# Designing a minibinder for dihydroneopterin aldolase

The target is bacterial 7,8-dihydroneopterin aldolase, an enzyme of folate biosynthesis.

Target sequence: MSRDIVYIRDLQVETIIGIYDWERKIKQTVSIDIEMATDIAKAAKSDNIEDALNYKAVGKRIIKLVADSEYQLIETMVETIAQIVLKEFNVNWLRLRVSKPGALRGAKDVGIVIERQNAE

The starting 91-residue binder: NNEKISAAAAEEFRKLYAAFKKDIKAKMAAVENGEMSEEEAEKIIEKHLVPMLKVVGLDVEKYSKQMADMSLTPLYYPGEFLMVVMKEKAQ

This is the structural model for those sequences.
């Protein structure tokens, strides 16, 4: 019932993102926040790293995926990150935000927040 | 339009680009010091891009629309793009 969370905040990655000609040639920095449901109690009881979610591995996987990508839409990027994390890691629920700082005059950033979980 | 630019045009572009970078730094400082609004600084910096677009033969109206709503810091990106275009056309 309760949801323990492991999180990564403001993971900054340089990538090709957007539809404009300059966006296809010049890398922009995106900010990624991810919250992942995990069972903290088991790791806390055993004090064993093998029982904890490997957030370093998640972070490295996201960095490589995004840095090597050339998506036009943030929607595609955010969905792809979510599906990879759910599929490749022991994560059954996540909340994910990807944003572009300065994309709109007067706004700090513009981004998308999604929540995804495995069907079970 | 895949046309090359002359050595003289490339030199003119480099002068424009240097002025753009210097002014962006000054305007960011002015905004930080409360001497100018961010929106006001953004409009001034955007004006540097028009002559740069013209030198490299790109459509001013098209690219101005792409840049019109950008905040001050990301305006470096269009400037860097135009330098890349200049270098490609100068070869």
């Amino acid at each position: 019932m309760s949801r323990d969370i492991v999180y990564i905040r403001d993971l900054q990655v340089e990538t090709i993102i957007g539809i404009y000609d300059w966006e296809r040639k010049i890398k922009q920095t995106v900010s990624i926040d991810i919250e992942m449901a995990t069972d903290i109690a088991k790791a806390a009881k055993s004090d064993n790293i093998e029982d904890a979610l490997n957030y370093k591995a998640v972070g490295k996987r996201i960095i490589k995926l995004v840095a090597d990508s050339e998506y036009q839409l943030i929607e595609t990027m955010v969905e792809t990150i979510a599906q990879i994390v759910l599929k490749e890691f022991n994560v059954n629920w996540l909340r994910l935000r990807v944003s572009k700082p300065g994309a709109l005059r007067g706004a700090k950033d513009v981004g998308i927040v999604i929540e995804r979980q495995n069907a079970e | 339009n895949n046309e090359k630019i002359s050595a003289a045009a490339a030199e003119e572009f480099r002068k424009l680009y240097a002025a753009f970078k210097k002014d962006i730094k000054a305007k960011m400082a002015a905004v930080e010091n409360g001497e100018m609004s961010e929106e006001e600084a953004e409009k001034i910096i955007e004006k540097h891009l028009v002559p740069m677009l013209k030198v490299v033969g790109l459509d001013v109206e098209k690219y101005s629309k792409q840049m019109a709503d950008m905040s001050l810091t990301p305006l470096y990106y269009p400037g860097e793009f135009l330098m890349v275009v200049m270098k490609e056309k100068a070869q």

The target's site has two parts. One runs from helical Asp21, Trp22 and Lys25 through a loop at Ile26 and Lys27 to strand residues Gln28 and Thr29. The other is Pro101 and the loop from Gly102 to Gly106.

All structures and outcomes here are a model's predictions, unverified by experiment. Substitutions are always in the binder, and each variant is built on and compared with the incumbent, the best design so far.

## Variant 1

Does P78E improve binding to the target? No, a regression is predicted.

The binder's Pro78, in helix 4, only grazes the target's Trp22. Glutamate rests against that ring and hydrogen-bonds to it, while binder Ser71 loses its backbone-to-backbone bond with target Gly102. Stripping water from a carboxylate beside a largely nonpolar ring may cost more than the new bond repays.

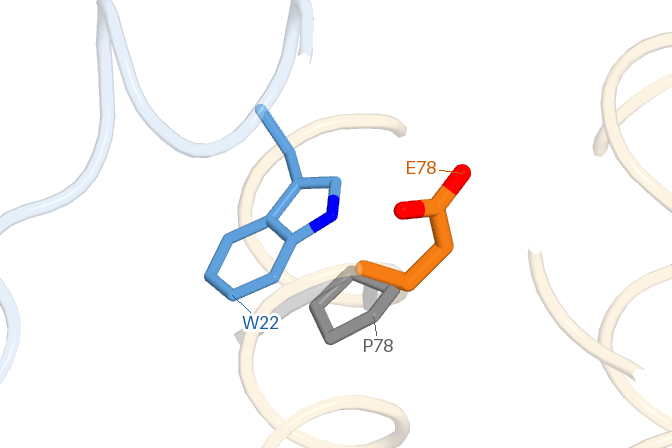
P78E beside target Trp22, with the old side chain gray, the new one orange and the target blue. The close-ups each come from a single predicted structure, whose polar contacts are dashed; a bond that most other predictions lack is treated as absent in the text.

## Variant 2

Would K62H+Q66E+S71Y+F81L be a gain or a loss for binding? A large predicted loss.

In the incumbent, helix 3 residues Lys62 and Gln66 meet target Asp21 and Tyr20, loop residue Ser71 bonds to target Gly102, and helix 4's Phe81 covers target Asp21, Trp22, Lys25 and Ile26. The variant cannot be placed reliably. A lost charge pair, a crowded loop or a smaller nonpolar surface could each contribute.

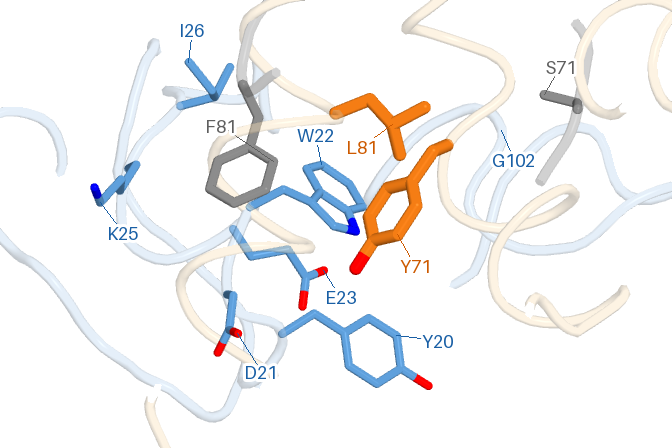
S71Y and F81L laid onto the earlier pose, with target residues including Trp22, Lys25, Ile26 and Gly102.

## Variant 3

True or false: P78F changes binding very little. False; predicted binding improves greatly.

Phenylalanine turns proline's glancing touch into real packing against target Trp22. Binder Pro74 shifts from target Gly102 to Ala103, and binder Ser71 again loses its backbone-to-backbone bond. Since glutamate also reaches Trp22 and also gives up that bond, the difference probably lies in burying nonpolar surface against tryptophan. This variant becomes the incumbent.

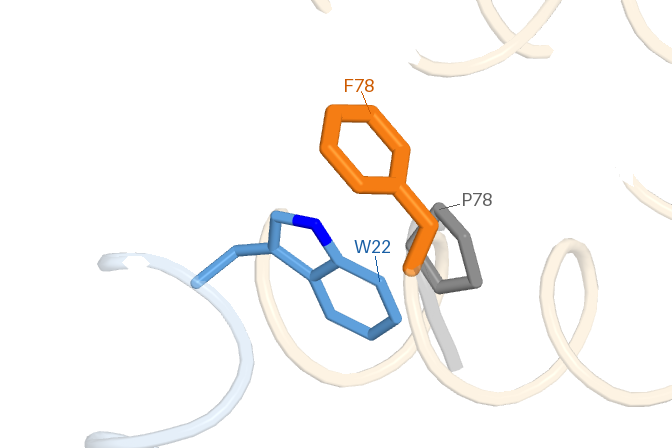
P78F beside target Trp22.

## Variant 4

Is Q66K+Y77V+F78K+F81W an improvement? No, the model predicts a severe regression.

Before the change, binder Gln66 touches target Tyr20, and the helix 4 aromatics Tyr77, Phe78 and Phe81 all contact target Trp22. Afterward, no trustworthy binding arrangement emerges. Shrinking one ring, replacing another with a charge and enlarging the third plausibly dismantles this cluster.

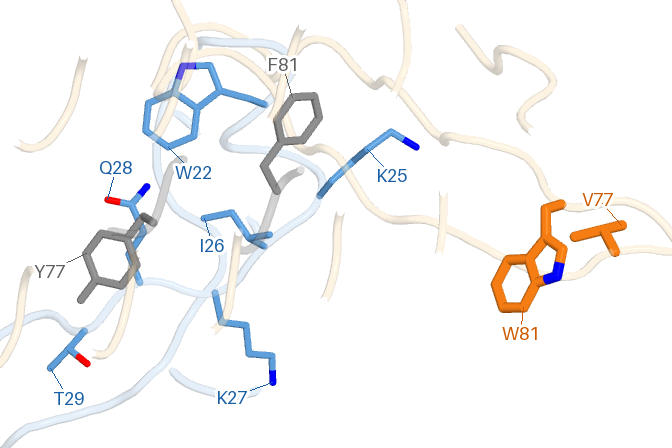
Y77V and F81W laid onto the earlier pose, with target Trp22 and Lys25 through Thr29.

## Variant 5

Would Q66L+A68S+Y77R+E88L help or hurt binding? It is predicted to hurt badly.

In helix 3, Leu66 and Ser68 preserve their predecessors' contacts. In helix 4, Arg77 pairs with target Glu14 and keeps Ile26, but abandons Trp22, Gln28 and Thr29. Leu88 cannot sustain glutamate's salt bridge to target Lys25. Binder Glu42 and Glu46 gain salt bridges to target Arg105, apparently too little compensation, though no single substitution can be blamed.

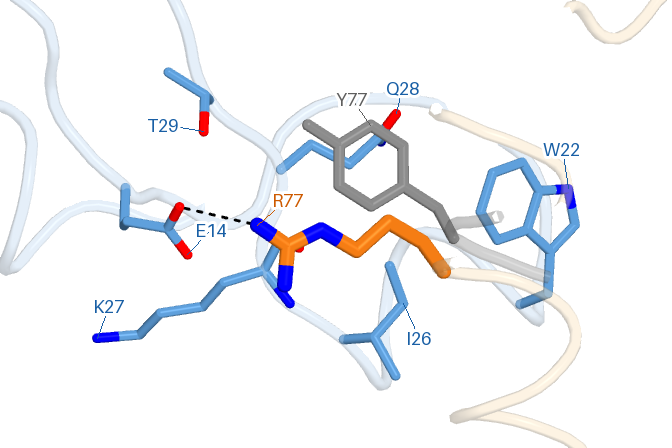
Y77R with target residues including Glu14, Trp22, Ile26 and Thr29.

## Variant 6

True or false: G57K makes little difference. False; predicted binding deteriorates.

Neither glycine nor lysine at this binder loop position holds on to the target. Elsewhere, binder Glu38 loses its packing against target Arg105, and binder Gln66 gains a hydrogen bond to target Trp22. These contacts offer no clear explanation; perhaps the loop needs a backbone shape that glycine adopts more easily.

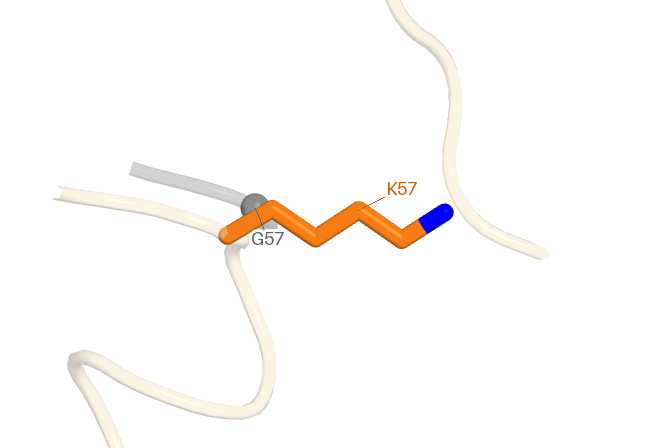
G57K, with no target residue close enough to draw.

## Variant 7

Does E88Y improve binding? No, it is a predicted regression.

The binder's Glu88, in helix 4, forms a salt bridge with target Lys25, whereas tyrosine finds no lasting partner. Other contacts rearrange, with additions at target Trp22 and Pro101 and losses at Gly102 and Ala103. The simplest inference is that this position benefits from a negative charge facing the lysine.

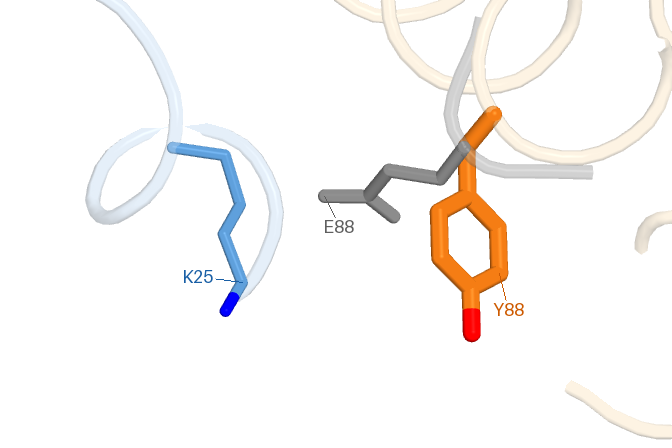
E88Y beside target Lys25.

## Variant 8

Would K25N be a gain or a loss? Neither, by prediction.

This is the binder's own Lys25, in helix 1, and neither it nor asparagine engages the target steadily. Binder Gln66 picks up a hydrogen bond to target Trp22 without evident benefit. The incumbent stays.

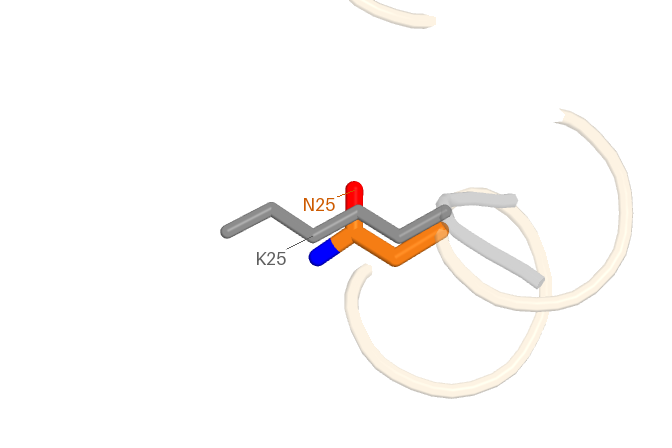
Binder substitution K25N, with no target residue close enough to draw.

## Variant 9

True or false: E38T+Y63F+F78W+F81Y leaves binding much as it is. False; modelled binding deteriorates sharply.

In helix 2, Thr38 offers target Arg105 a hydrogen bond in place of glutamate's salt bridge. In helix 3, Phe63 lacks tyrosine's hydroxyl and loses target Asp21, as does binder Lys62. Trp78 and Tyr81 still reach target Trp22, but Tyr81 misses Ile26. Conservative-looking swaps thus strip several polar anchors at once, which may explain the decline.

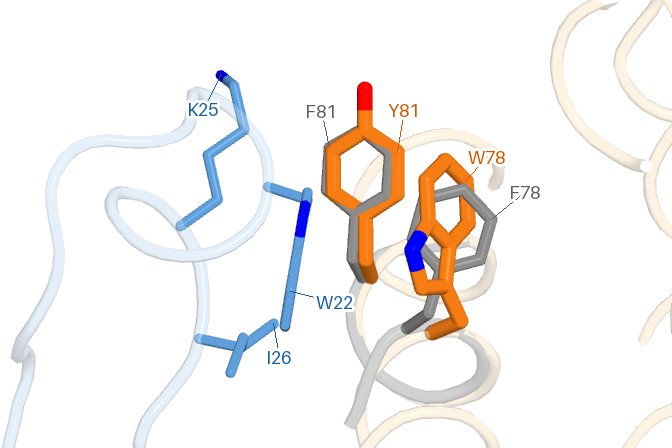
F81Y and F78W with target Trp22, Lys25 and Ile26.

## Variant 10

Does F13A+E40A+E42A+P74Q represent an improvement? Yes, a predicted improvement.

Binder positions 13, in helix 1, and 40, in helix 2, stay clear of the target, while Ala42 just brushes target Arg105. In helix 4, Gln74 keeps proline's contact with target Ala103, hydrogen-bonds to its backbone and also reaches Trp22. Binder Glu38 gains a bond to the backbone of target Gly106, though binder Tyr77 leaves Trp22 and Phe81 leaves Ile26.

Glutamine's reach across both parts of the site is an appealing explanation, but its effect is not isolated. All four substitutions pass into the new incumbent.

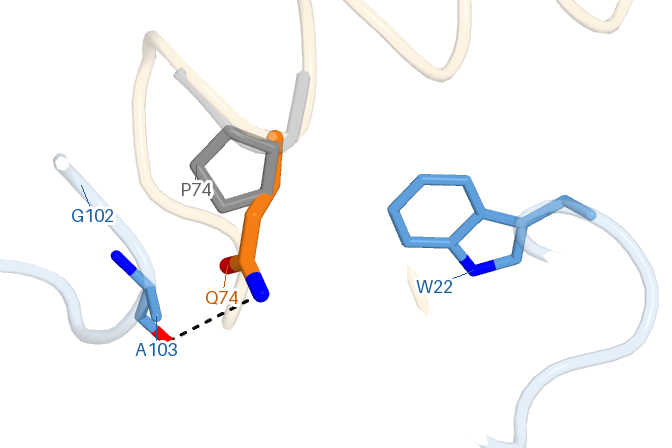
P74Q with target Trp22, Gly102 and Ala103.

## Variant 11

Is E38N+S71R+Q74E+F78L a gain or a loss? A heavy loss, the model predicts.

Asn38 barely reaches target Arg105 and drops the Gly106 bond. Arg71 trades serine's contacts with target Gly102 and Arg105 for Leu104, and Glu74 lets go of Ala103. Leu78 still meets Trp22, but with no aromatic ring. A loosened hold on the target's loop and poorer cover for its tryptophan may both matter.

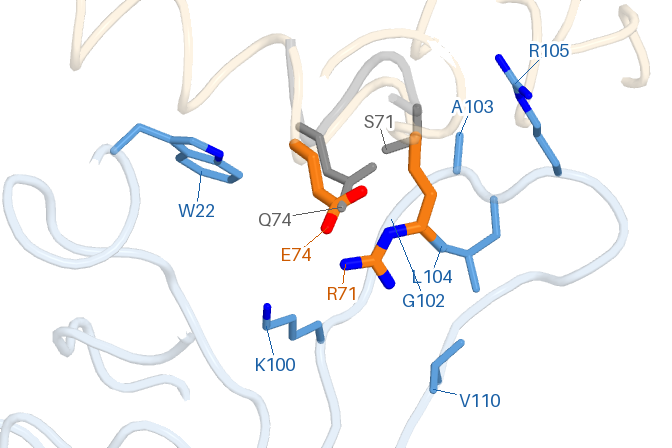
S71R and Q74E with target residues including Trp22 and Gly102 through Arg105.

## Variant 12

True or false: E39D+A42L+A68L+Q74F hardly affects binding. False; binding is expected to worsen.

In helix 2, Asp39 loses a faint contact with target Arg105, while Leu42 settles against that arginine. Leu68 retains its backbone bond to it. Phe74 spreads over target Trp22, Lys100, Gly102 and Ala103 but cannot make glutamine's hydrogen bond. Meanwhile, binder Glu38 releases target Arg105 and Gly106, so the added bulk may be displacing useful contacts.

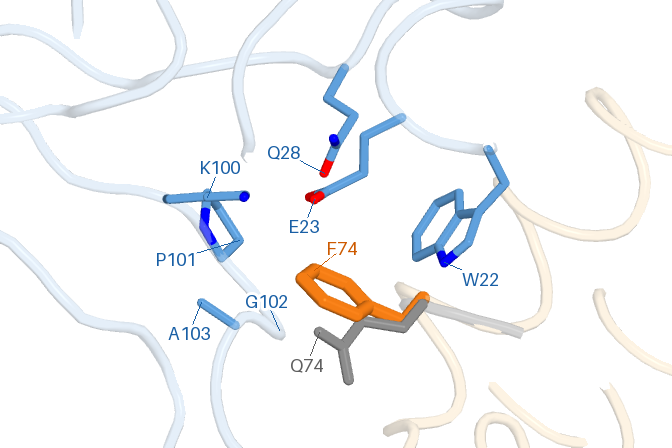
Q74F with target residues including Trp22, Lys100, Gly102 and Ala103.

## Variant 13

Does A68H improve binding? No; predicted binding is neither better nor worse.

This helix 3 residue hydrogen-bonds to target Arg105 through its backbone. Histidine keeps the bond, as serine and leucine do, suggesting that the side chain matters little. Ala68 remains in the incumbent.

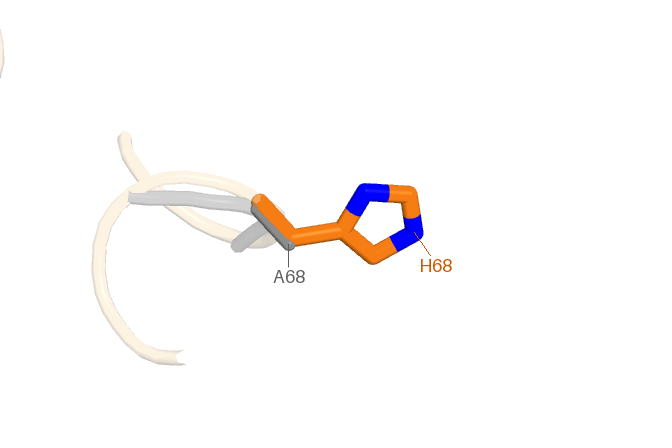
A68H, with no target residue close enough to draw.

## Variant 14

Would E46A be a gain or a loss? In the model, neither one.

The binder's Glu46, in helix 2, forms a salt bridge with target Arg105 in the starting design but only skims it in the incumbent. Alanine removes that touch at no apparent cost, so a nearby opposite charge need not be contributing. The incumbent stands.

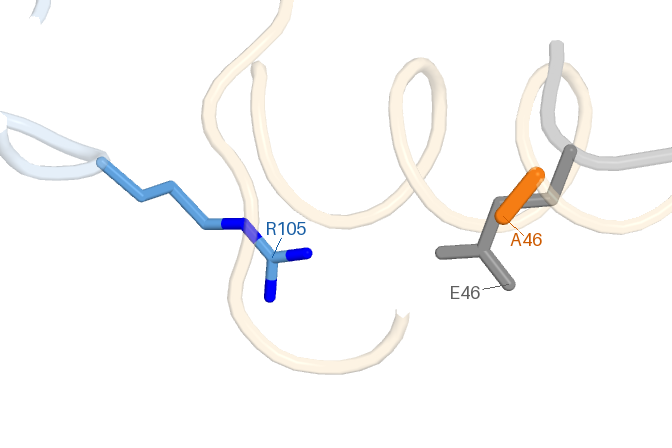
E46A near target Arg105.

## Variant 15

True or false: A42G+S71G+T73I+Y77R changes binding very little. True, as predicted.

Gly42 still brushes target Arg105. Gly71 bonds to target Gly102 backbone to backbone, and helix 4's Ile73 contacts Pro101 where threonine met Gly102. Arg77 gives up target Gln28 but keeps Ile26, pairs with Glu14 and hydrogen-bonds to Thr29 and the Lys27 backbone.

Gains and losses seem to balance, and the incumbent is retained. Arginine is evidently tolerable here, so its presence alone does not explain variant 5.

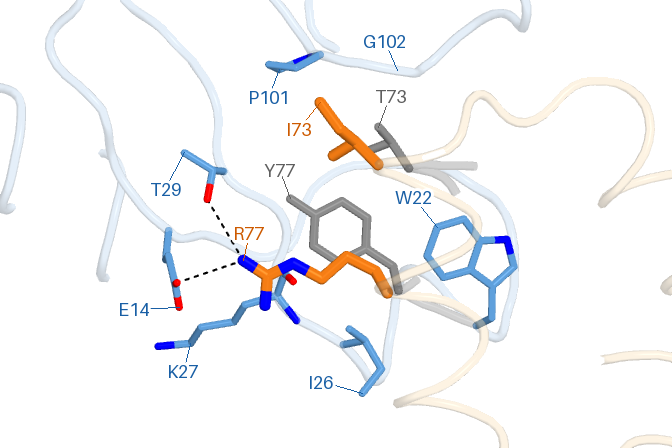
Y77R and T73I with target residues including Glu14, Ile26, Lys27, Thr29 and Pro101.

## Variant 16

Does Q66H+Q74R+F81L+E88M improve on the incumbent? No, a major regression is predicted.

In the incumbent, Gln66 grazes target Trp22, Gln74 spans Trp22 and Ala103, Phe81 covers Trp22 and Lys25, and Glu88 pairs with Lys25. The model finds no dependable placement for the variant. Losing the Glu88 charge fits variant 7, but the other substitutions may share responsibility.

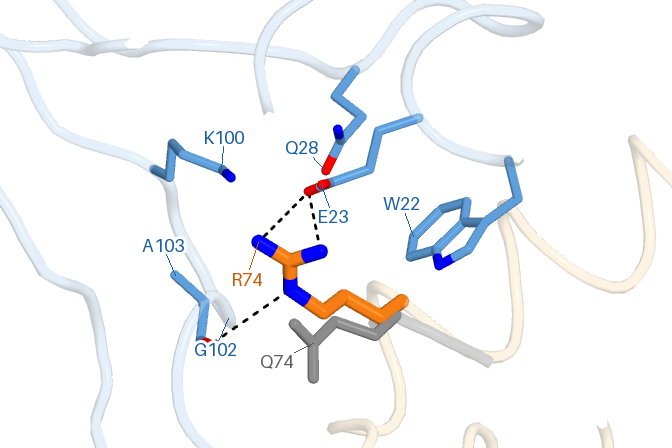
Q74R with target residues including Trp22, Lys100, Gly102 and Ala103.

## Variant 17

Would Y63R strengthen or weaken binding? Neither, according to the prediction.

The binder's Tyr63 lies against target Asp21 and hydrogen-bonds to it. Arginine forms a salt bridge instead, but neighboring binder Lys62 loses its own, while binder Tyr77 regains target Trp22. The aspartate seems simply to exchange one positive partner for another. Tyr63 is kept.

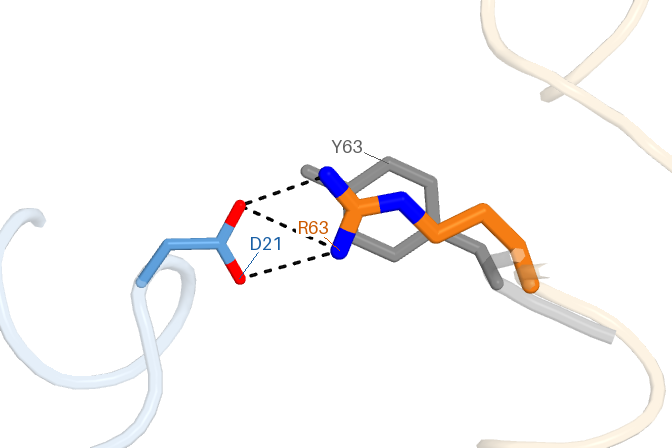
Y63R beside target Asp21.

## Variant 18

True or false: Q74E has little effect on binding. True; the prediction barely moves.

Glutamate keeps the contact with target Trp22 but loses Ala103, including the backbone hydrogen bond. That bond therefore looks dispensable, and this substitution alone is unlikely to explain variant 11. The incumbent keeps Gln74.

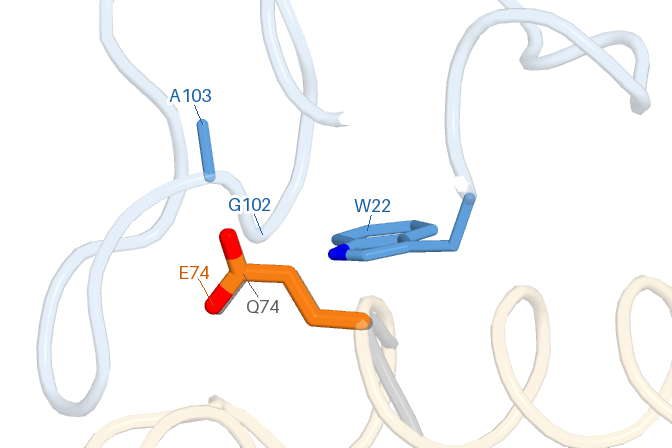
Q74E with target Trp22, Gly102 and Ala103.

## Variant 19

Does A9E represent an improvement? No; modelled binding is about the same.

Neither alanine nor glutamate at this helix 1 position maintains contact with the target, so the added charge presumably has nothing there to attract or repel. The incumbent is unchanged.

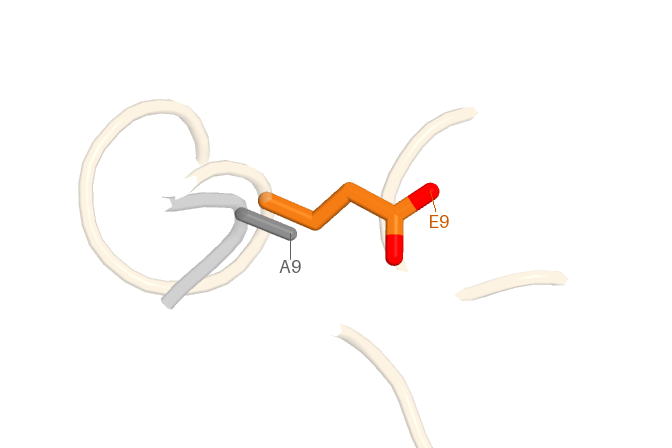
A9E, with no target residue close enough to draw.

## What this target wants from a binder

The best design is variant 10, which carries F13A+E40A+E42A+P74Q+P78F. It is predicted to bind far better than the starting design, with a confidently modelled interface.

Its sequence: NNEKISAAAAEEARKLYAAFKKDIKAKMAAVENGEMSEEAAAKIIEKHLVPMLKVVGLDVEKYSKQMADMSLTQLYYFGEFLMVVMKEKAQ

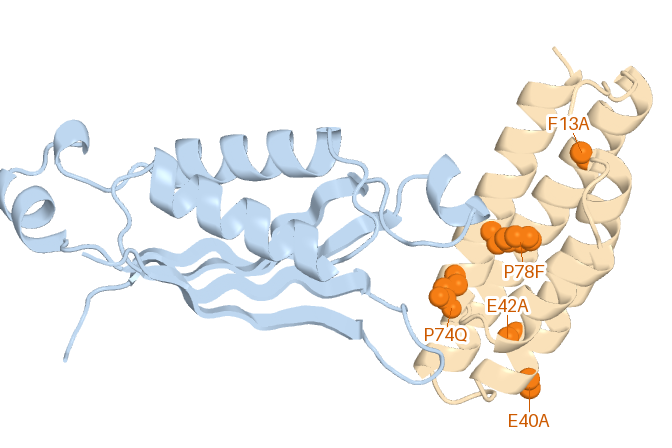
The final complex, with the target pale blue, the binder pale orange and side chains that differ from the start as orange spheres.

Above all, the predictions favor nonpolar packing around target Trp22. Phenylalanine at binder position 78 is the clearest single gain, and Met70 and Phe81 flank the same ring. Position 74 also reaches it, with glutamine or glutamate serving about equally. Position 77 meets target Ile26 and Thr29 with tyrosine or, in one combination, arginine.

Around that core, the predictions favor matched polar partners: binder Glu88 for target Lys25, and binder Lys62 with Tyr63, or else Arg63, for target Asp21. The target's loop from Gly102 to Gly106 is held by binder Glu38, a small residue at 71 and backbone bonds from 68 and 70. Binder positions 9, 25, 46 and 68 tolerate the substitutions tried singly.

The predictions disfavor glutamate at binder position 78, loss of the charge at 88 and lysine in place of Gly57. Every variant that replaces Phe81 or Glu38, or puts a bulky residue at 71, also fares far worse, though always alongside other substitutions.